Mutations in a nanobody directed at the sporulation protein YabP

The starting design was a 124-residue nanobody modelled against sporulation protein YabP from Alicyclobacillaceae, and it sat on the target through all three CDR loops and part of its framework. All structures and outcomes here were computed, and none was tested by experiment. Numbering runs sequentially along each chain, without an antibody scheme.

Target sequence: MSDASVHHVQLENRQRAEITGVTSVESFDITEFTLTTSAGVLQVHGADLHMKHLDLESGHVIIEGLVTGMQYLPESKKKRGLTTRLKW

Starting nanobody: QVQLVESVGGLVQPGDSLRLSCAASGPTSRIKSVAWFRQVPGKEREFVSHIYIFGMTQYADSVEGRFTISRDSAKRTVYLQMNTLAPEDTAAYYCAADTGRPIKGYKEENFDSWGQGTLVTVSS

The binder's Ile31, Val34, Ile53, Arg71 and Val78 gathered around the target's Trp88. In CDR2, Tyr52, Phe54 and Met56 together covered target Phe28, Met51, His53 and Leu54. CDR3 lay along target Ser24 to Glu26, with a backbone hydrogen bond from Ile103 to Val25, and also reached target Glu57. Each round mutated the binder and was compared with the template, the best design up to that point.

Round 1. Changing methionine 56 to leucine in CDR2 weakened predicted binding. The methionine had rested against target Met51, His53 and Leu54, whereas the variant could not be placed with confidence. A long, flexible side chain may follow this surface better than a branched one.

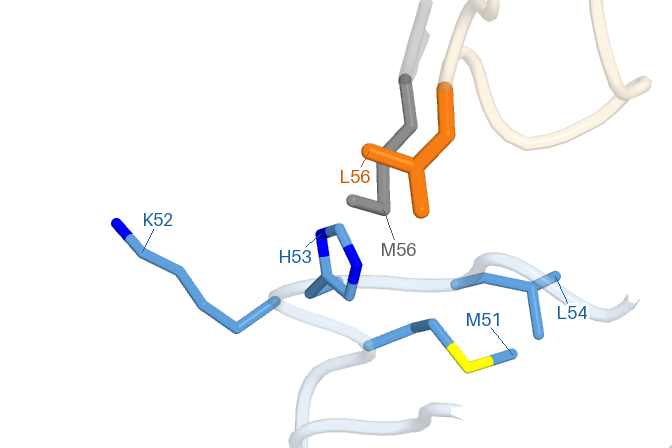
Methionine 56 to leucine beside target Met51 to Leu54, with the old side chain gray, the new one orange and target residues blue. These views use one predicted model apiece and draw its polar contacts as dashes; the description keeps to bonds found in a majority of the models.

Round 2. Introduced into CDR3, glycine 105 to lysine was a major setback for predicted binding. The glycine had only grazed target Leu56 and Glu57. Although lysine might seem a natural partner for that glutamate, no reliable binding pose emerged.

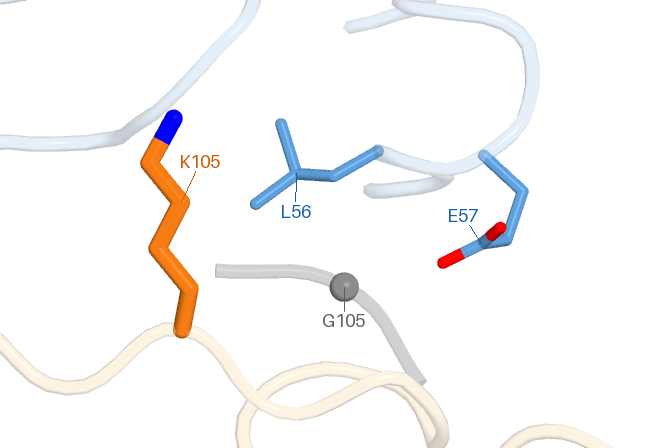
Glycine 105 to lysine, overlaid on the template's pose near target Leu56 and Glu57.

Round 3. With tyrosine 106 to arginine in CDR3, the target was expected to be held more tightly. Both residues lay against target Glu57 and shared a backbone hydrogen bond with it, but arginine's positive charge plausibly suited the acid better. Binder Gln58 gained a hydrogen bond to Glu57, and Lys32 and Met56 reached target Thr83 and Lys52, respectively, while Ile103 lost its packing against Val25. This variant became the template.

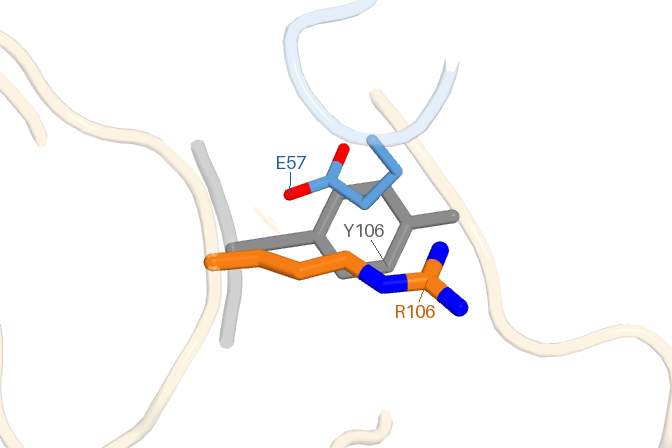
Tyrosine 106 to arginine beside target Glu57.

Round 4. Introducing glycine 105 to glutamate sharply decreased predicted affinity. The slight contact with target Leu56 and Glu57 again gave way to an uncertain pose. Since both charges had fared badly, the loop probably needed glycine's small size or backbone freedom.

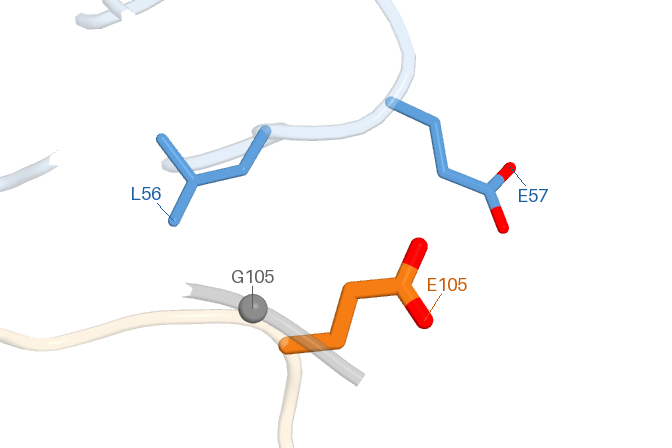
Glycine 105 to glutamate near target Leu56 and Glu57.

Round 5. The effect of isoleucine 31 to lysine in CDR1 was to weaken modelled binding. Isoleucine had packed against target Trp88, but lysine found no lasting partner, suggesting that the ring favored a nonpolar neighbor here. The binder shifted: Ile103 gained contact with target Val25 and Phe28, but Val34 left Trp88, Ile53 left Leu86 and Lys32 left Thr83.

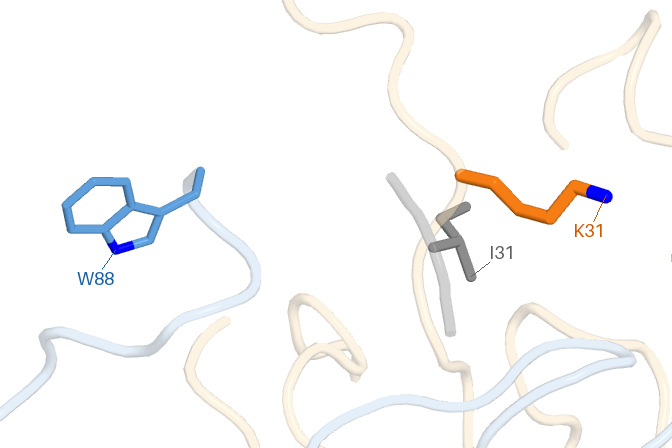
Isoleucine 31 to lysine beside target Trp88.

Round 6. Together, serine 29 to arginine in CDR1 and isoleucine 53 to threonine in CDR2 were a severe setback for computed binding. Ser29 had merely brushed target Lys87 and Trp88, while Ile53 had packed against both and Leu86. The variant had no dependable pose. A smaller, more polar residue at 53 was a plausible cause, but neither mutation was tried alone.

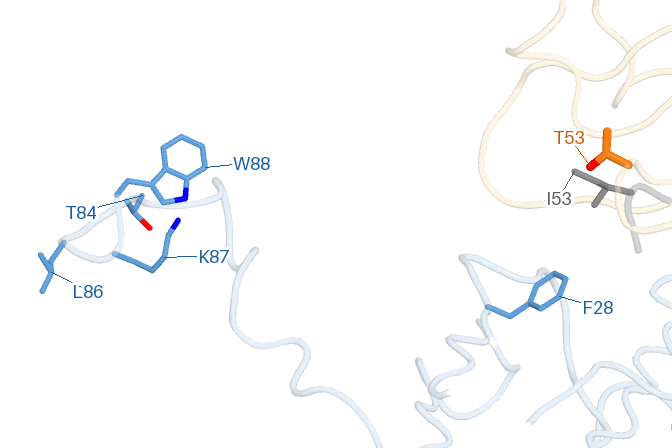
Isoleucine 53 to threonine among target Phe28, Thr84, Leu86, Lys87 and Trp88.

Round 7. With lysine 32 to leucine in CDR1, the predicted hold on the target was far weaker. Lysine had leaned on target Thr83, and the leucine variant could not be positioned reliably. That modest contact did not explain so large a loss.

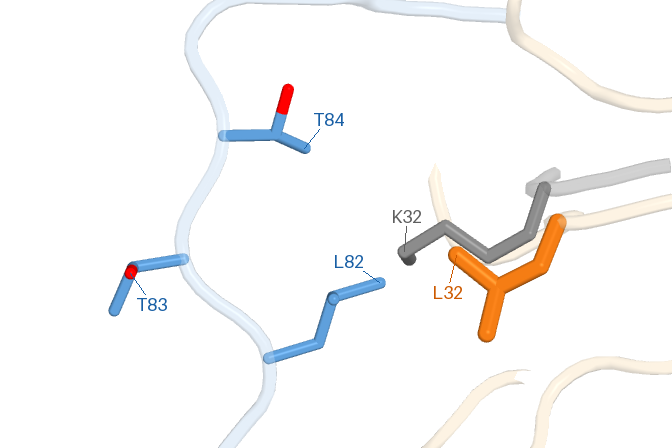
Lysine 32 to leucine near target Leu82, Thr83 and Thr84.

Round 8. Introducing tyrosine 52 to isoleucine and phenylalanine 54 to leucine into CDR2 greatly decreased predicted affinity. Tyr52 had contacted target Leu54, and Phe54 had contacted target Phe28, Met51 and Leu54. Both replacements were hydrophobic, yet the pose became uncertain, and their separate effects remained unknown.

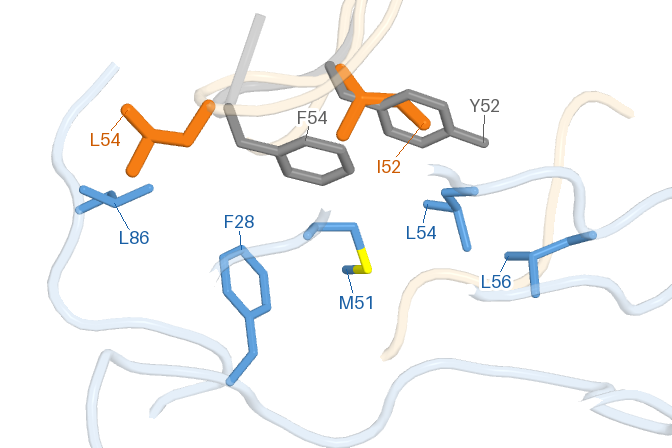
Tyrosine 52 to isoleucine and phenylalanine 54 to leucine, overlaid on the template's pose near target Phe28, Met51, Leu54 and Leu56.

Round 9. The joint effect of isoleucine 103 to leucine and lysine 104 to arginine in CDR3 was to strengthen predicted binding. Leu103 kept the backbone hydrogen bond to target Val25 and the contact with Thr83, and added packing against Val25 and Phe28. Arg104, like the lysine, scarcely met the target. Better nonpolar fit at 103 was the likelier explanation, though it was not isolated. Both mutations entered the template.

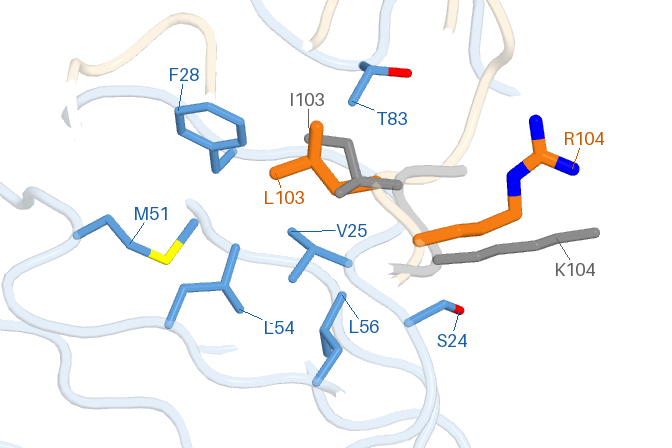
Isoleucine 103 to leucine and lysine 104 to arginine near target Ser24, Val25, Phe28, Leu56 and Thr83.

Round 10. In this template, phenylalanine 54 to isoleucine was a large setback for modelled binding. The ring had lain against target Phe28, Met51 and Leu54, and the variant yielded no trustworthy pose. Hydrophobicity alone was apparently insufficient here.

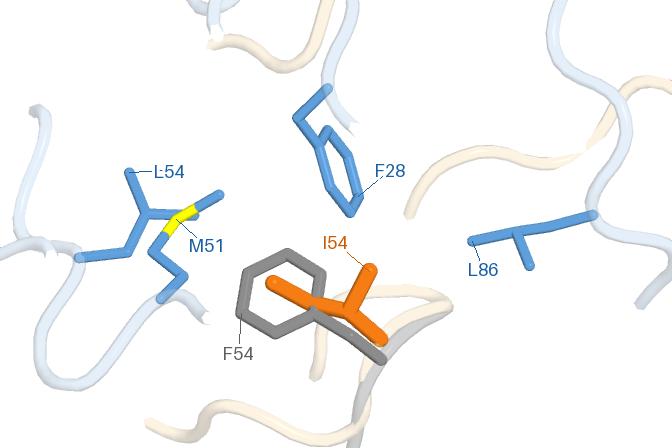
Phenylalanine 54 to isoleucine near target Phe28, Met51, Leu54 and Leu86.

Round 11. With glutamine 58 to tyrosine in CDR2 and arginine 106 to asparagine in CDR3, the target was expected to be held much more weakly. Tyr58 traded the hydrogen bond to target Glu57 for one to the Leu54 backbone and packed against that residue. Asn106 retained arginine's contacts with Glu57 but lacked its charge, and binder Ile53 lost target Thr84. Weaker polar pairing with Glu57, through either mutation, may have been responsible.

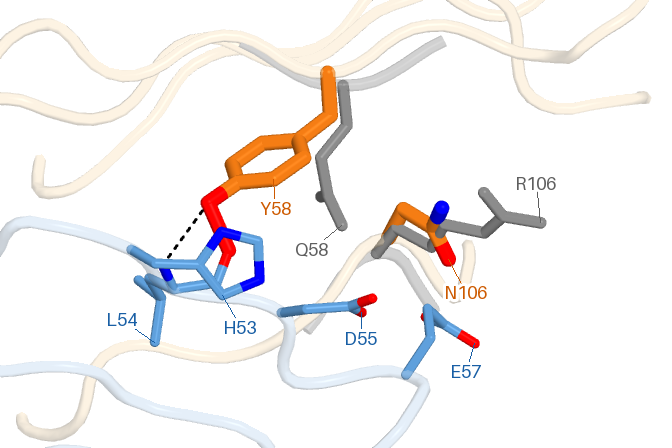
Glutamine 58 to tyrosine and arginine 106 to asparagine near target His53, Leu54, Asp55 and Glu57.

Round 12. Introducing isoleucine 53 to leucine markedly decreased computed affinity. Leucine still met target Leu86 and Trp88 but gave up Thr84 and Lys87, and binder Lys32 lost Thr83. Because the two residues are isomers, the position of the branch probably mattered for fitting the target's C-terminal tail.

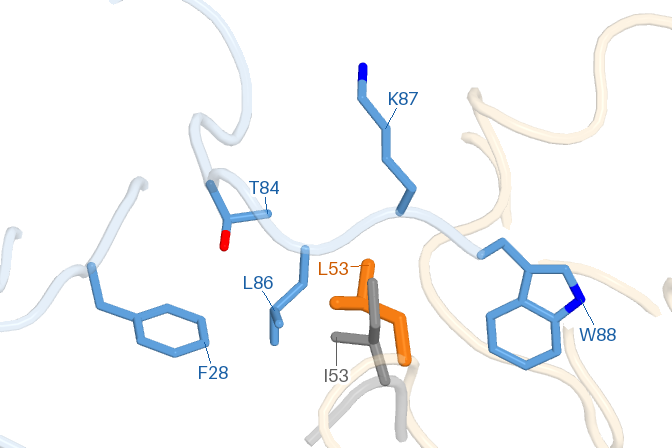
Isoleucine 53 to leucine among target Phe28, Thr84, Leu86, Lys87 and Trp88.

Round 13. Changing phenylalanine 54 to tyrosine greatly weakened predicted binding. A single added hydroxyl left the binder without a convincing pose, perhaps because the space beside target Phe28, Met51 and Leu54 could take no more bulk.

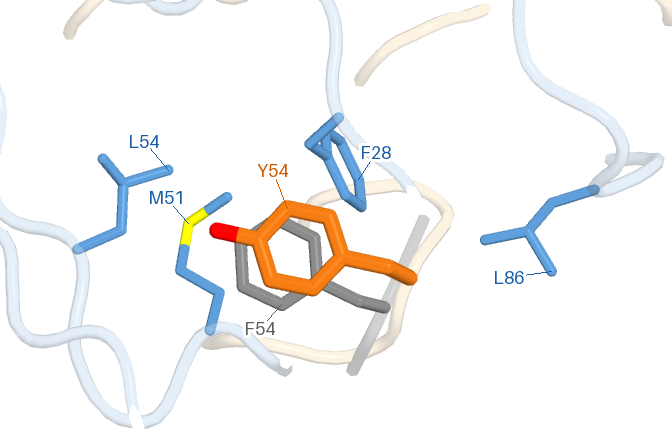
Phenylalanine 54 to tyrosine near target Phe28, Met51, Leu54 and Leu86.

Round 14. Combined, serine 29 to threonine in CDR1 and proline 102 to leucine in CDR3 were a major setback for predicted binding. Thr29 lost serine's faint contact with target Trp88. Leu102 kept target Glu26 and added Ser24 and Gly81, while binder Lys32, Arg101 and Leu103 engaged target Leu82. However, Lys32 lost Thr83, and Ile53 lost Thr84 and Leu86, suggesting that the tail had settled less favorably.

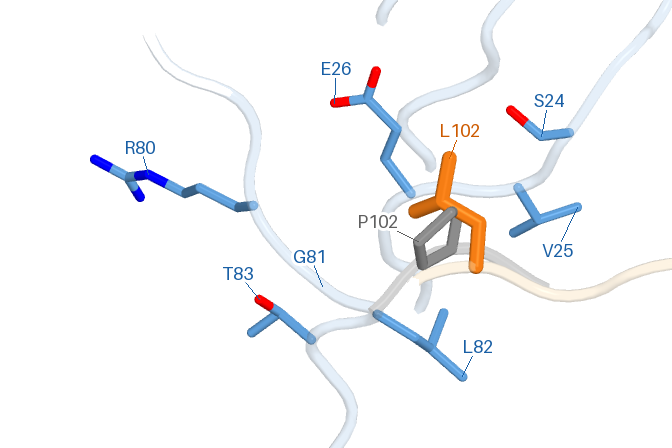
Proline 102 to leucine between target Ser24 to Glu26 and Arg80 to Thr83.

Round 15. With serine 29 to threonine and arginine 101 to isoleucine, the predicted hold on the target was weaker. Thr29 now packed against target Lys87. In CDR3, Ile101 lost arginine's backbone hydrogen bond to target Thr83 and only skimmed Glu26, Gly81 and Thr83, while Leu103 left Phe28. These polar surroundings probably suited arginine better, although Thr29 could also have contributed.

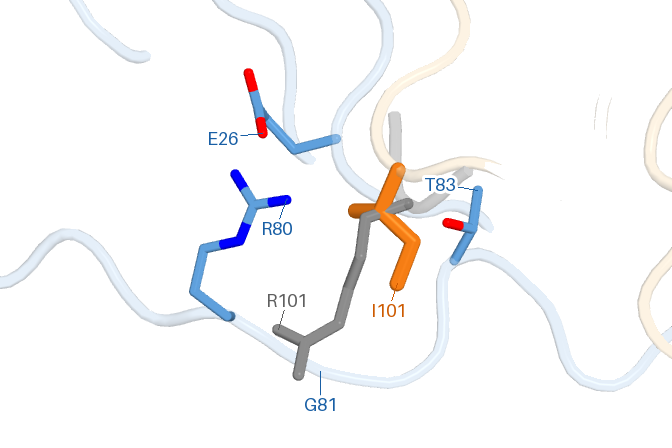
Arginine 101 to isoleucine near target Glu26, Arg80, Gly81 and Thr83.

Round 16. Introducing phenylalanine 54 to asparagine greatly increased predicted affinity. Asn54 kept only target Phe28, relinquishing Met51 and Leu54. Binder Tyr52 gained target Leu56, Gln58 moved its hydrogen bond from Glu57 to Asp55 and packed there, and Arg106 lost its backbone hydrogen bond to Glu57. A small polar residue may have let CDR2 settle in a way that the bulkier alternatives did not, though the contacts alone did not establish this. The mutation joined the template.

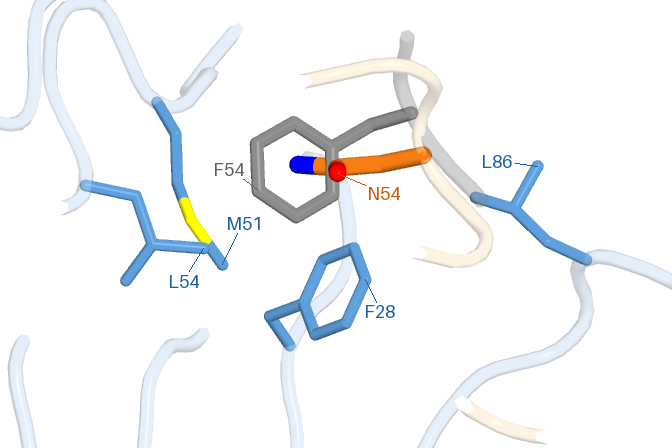
Phenylalanine 54 to asparagine near target Phe28, Met51, Leu54 and Leu86.

Round 17. The effect of proline 102 to glycine was to weaken modelled binding. Proline had packed against target Ser24 and Glu26, whereas glycine made only glancing contacts. Binder Lys32 slid from target Thr83 to Leu82, Ile53 lost Thr84 and Gln58 lost its packing on Asp55. Similar slippage had accompanied Leu102, so proline's rigid ring may have kept CDR3 and the tail aligned.

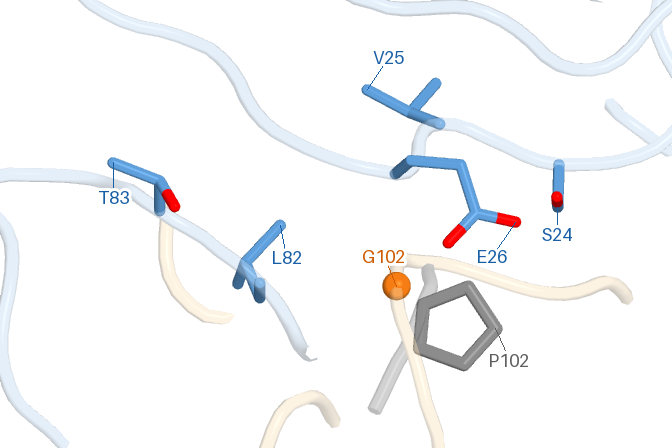
Proline 102 to glycine near target Ser24, Val25, Glu26, Leu82 and Thr83.

Round 18. Introduced into the current template, glycine 105 to lysine was a severe setback for predicted binding. Glycine had only brushed target Leu56, yet replacing it again left the pose unresolved, consistent with a role in shaping the loop.

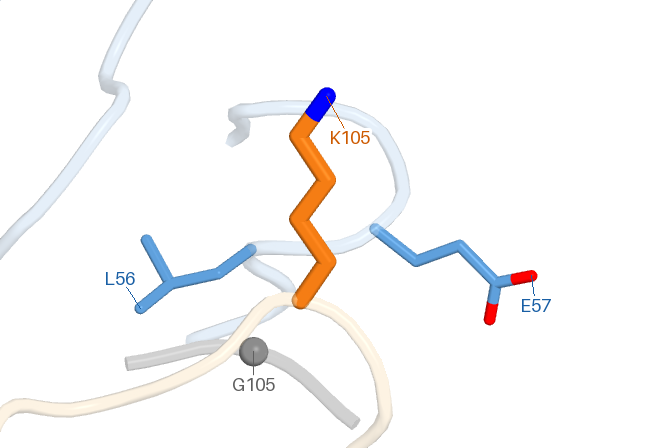
Glycine 105 to lysine near target Leu56 and Glu57.

The best design was that of round 16, carrying Asn54, Leu103, Arg104 and Arg106. It had a confidently modelled interface and was predicted to bind far better than the starting design.

Final nanobody: QVQLVESVGGLVQPGDSLRLSCAASGPTSRIKSVAWFRQVPGKEREFVSHIYINGMTQYADSVEGRFTISRDSAKRTVYLQMNTLAPEDTAAYYCAADTGRPLRGRKEENFDSWGQGTLVTVSS

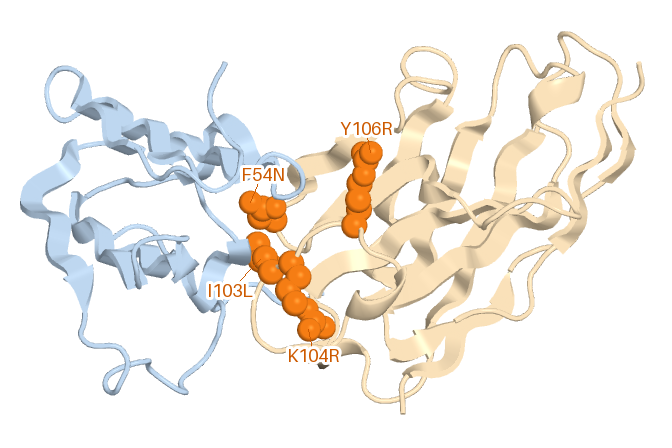
The whole final complex, with the target pale blue, the binder pale orange and side chains that differ from the start as orange spheres.

Overall, the predictions favored close nonpolar packing on the target's tail, with binder Ile31, Val34 and the β-branched Ile53 around Trp88, and Lys32 against Thr83. On the target's Val25, Phe28 and Met51 to Leu56 surface, they favored Leu103 with its backbone hydrogen bond, Tyr52, flexible Met56 and small, polar Asn54. The target's acids were met by complementary partners: binder Arg101 and Arg106 formed salt bridges with Glu26 and Glu57, respectively, and Gln58 hydrogen-bonded to Asp55. Pro102 and Gly105 were best retained, probably for loop shape. The predictions disfavored a charged residue at 105, lysine at 31, bulky residues at 54, and even conservative-looking changes to leucine at 53 or 56.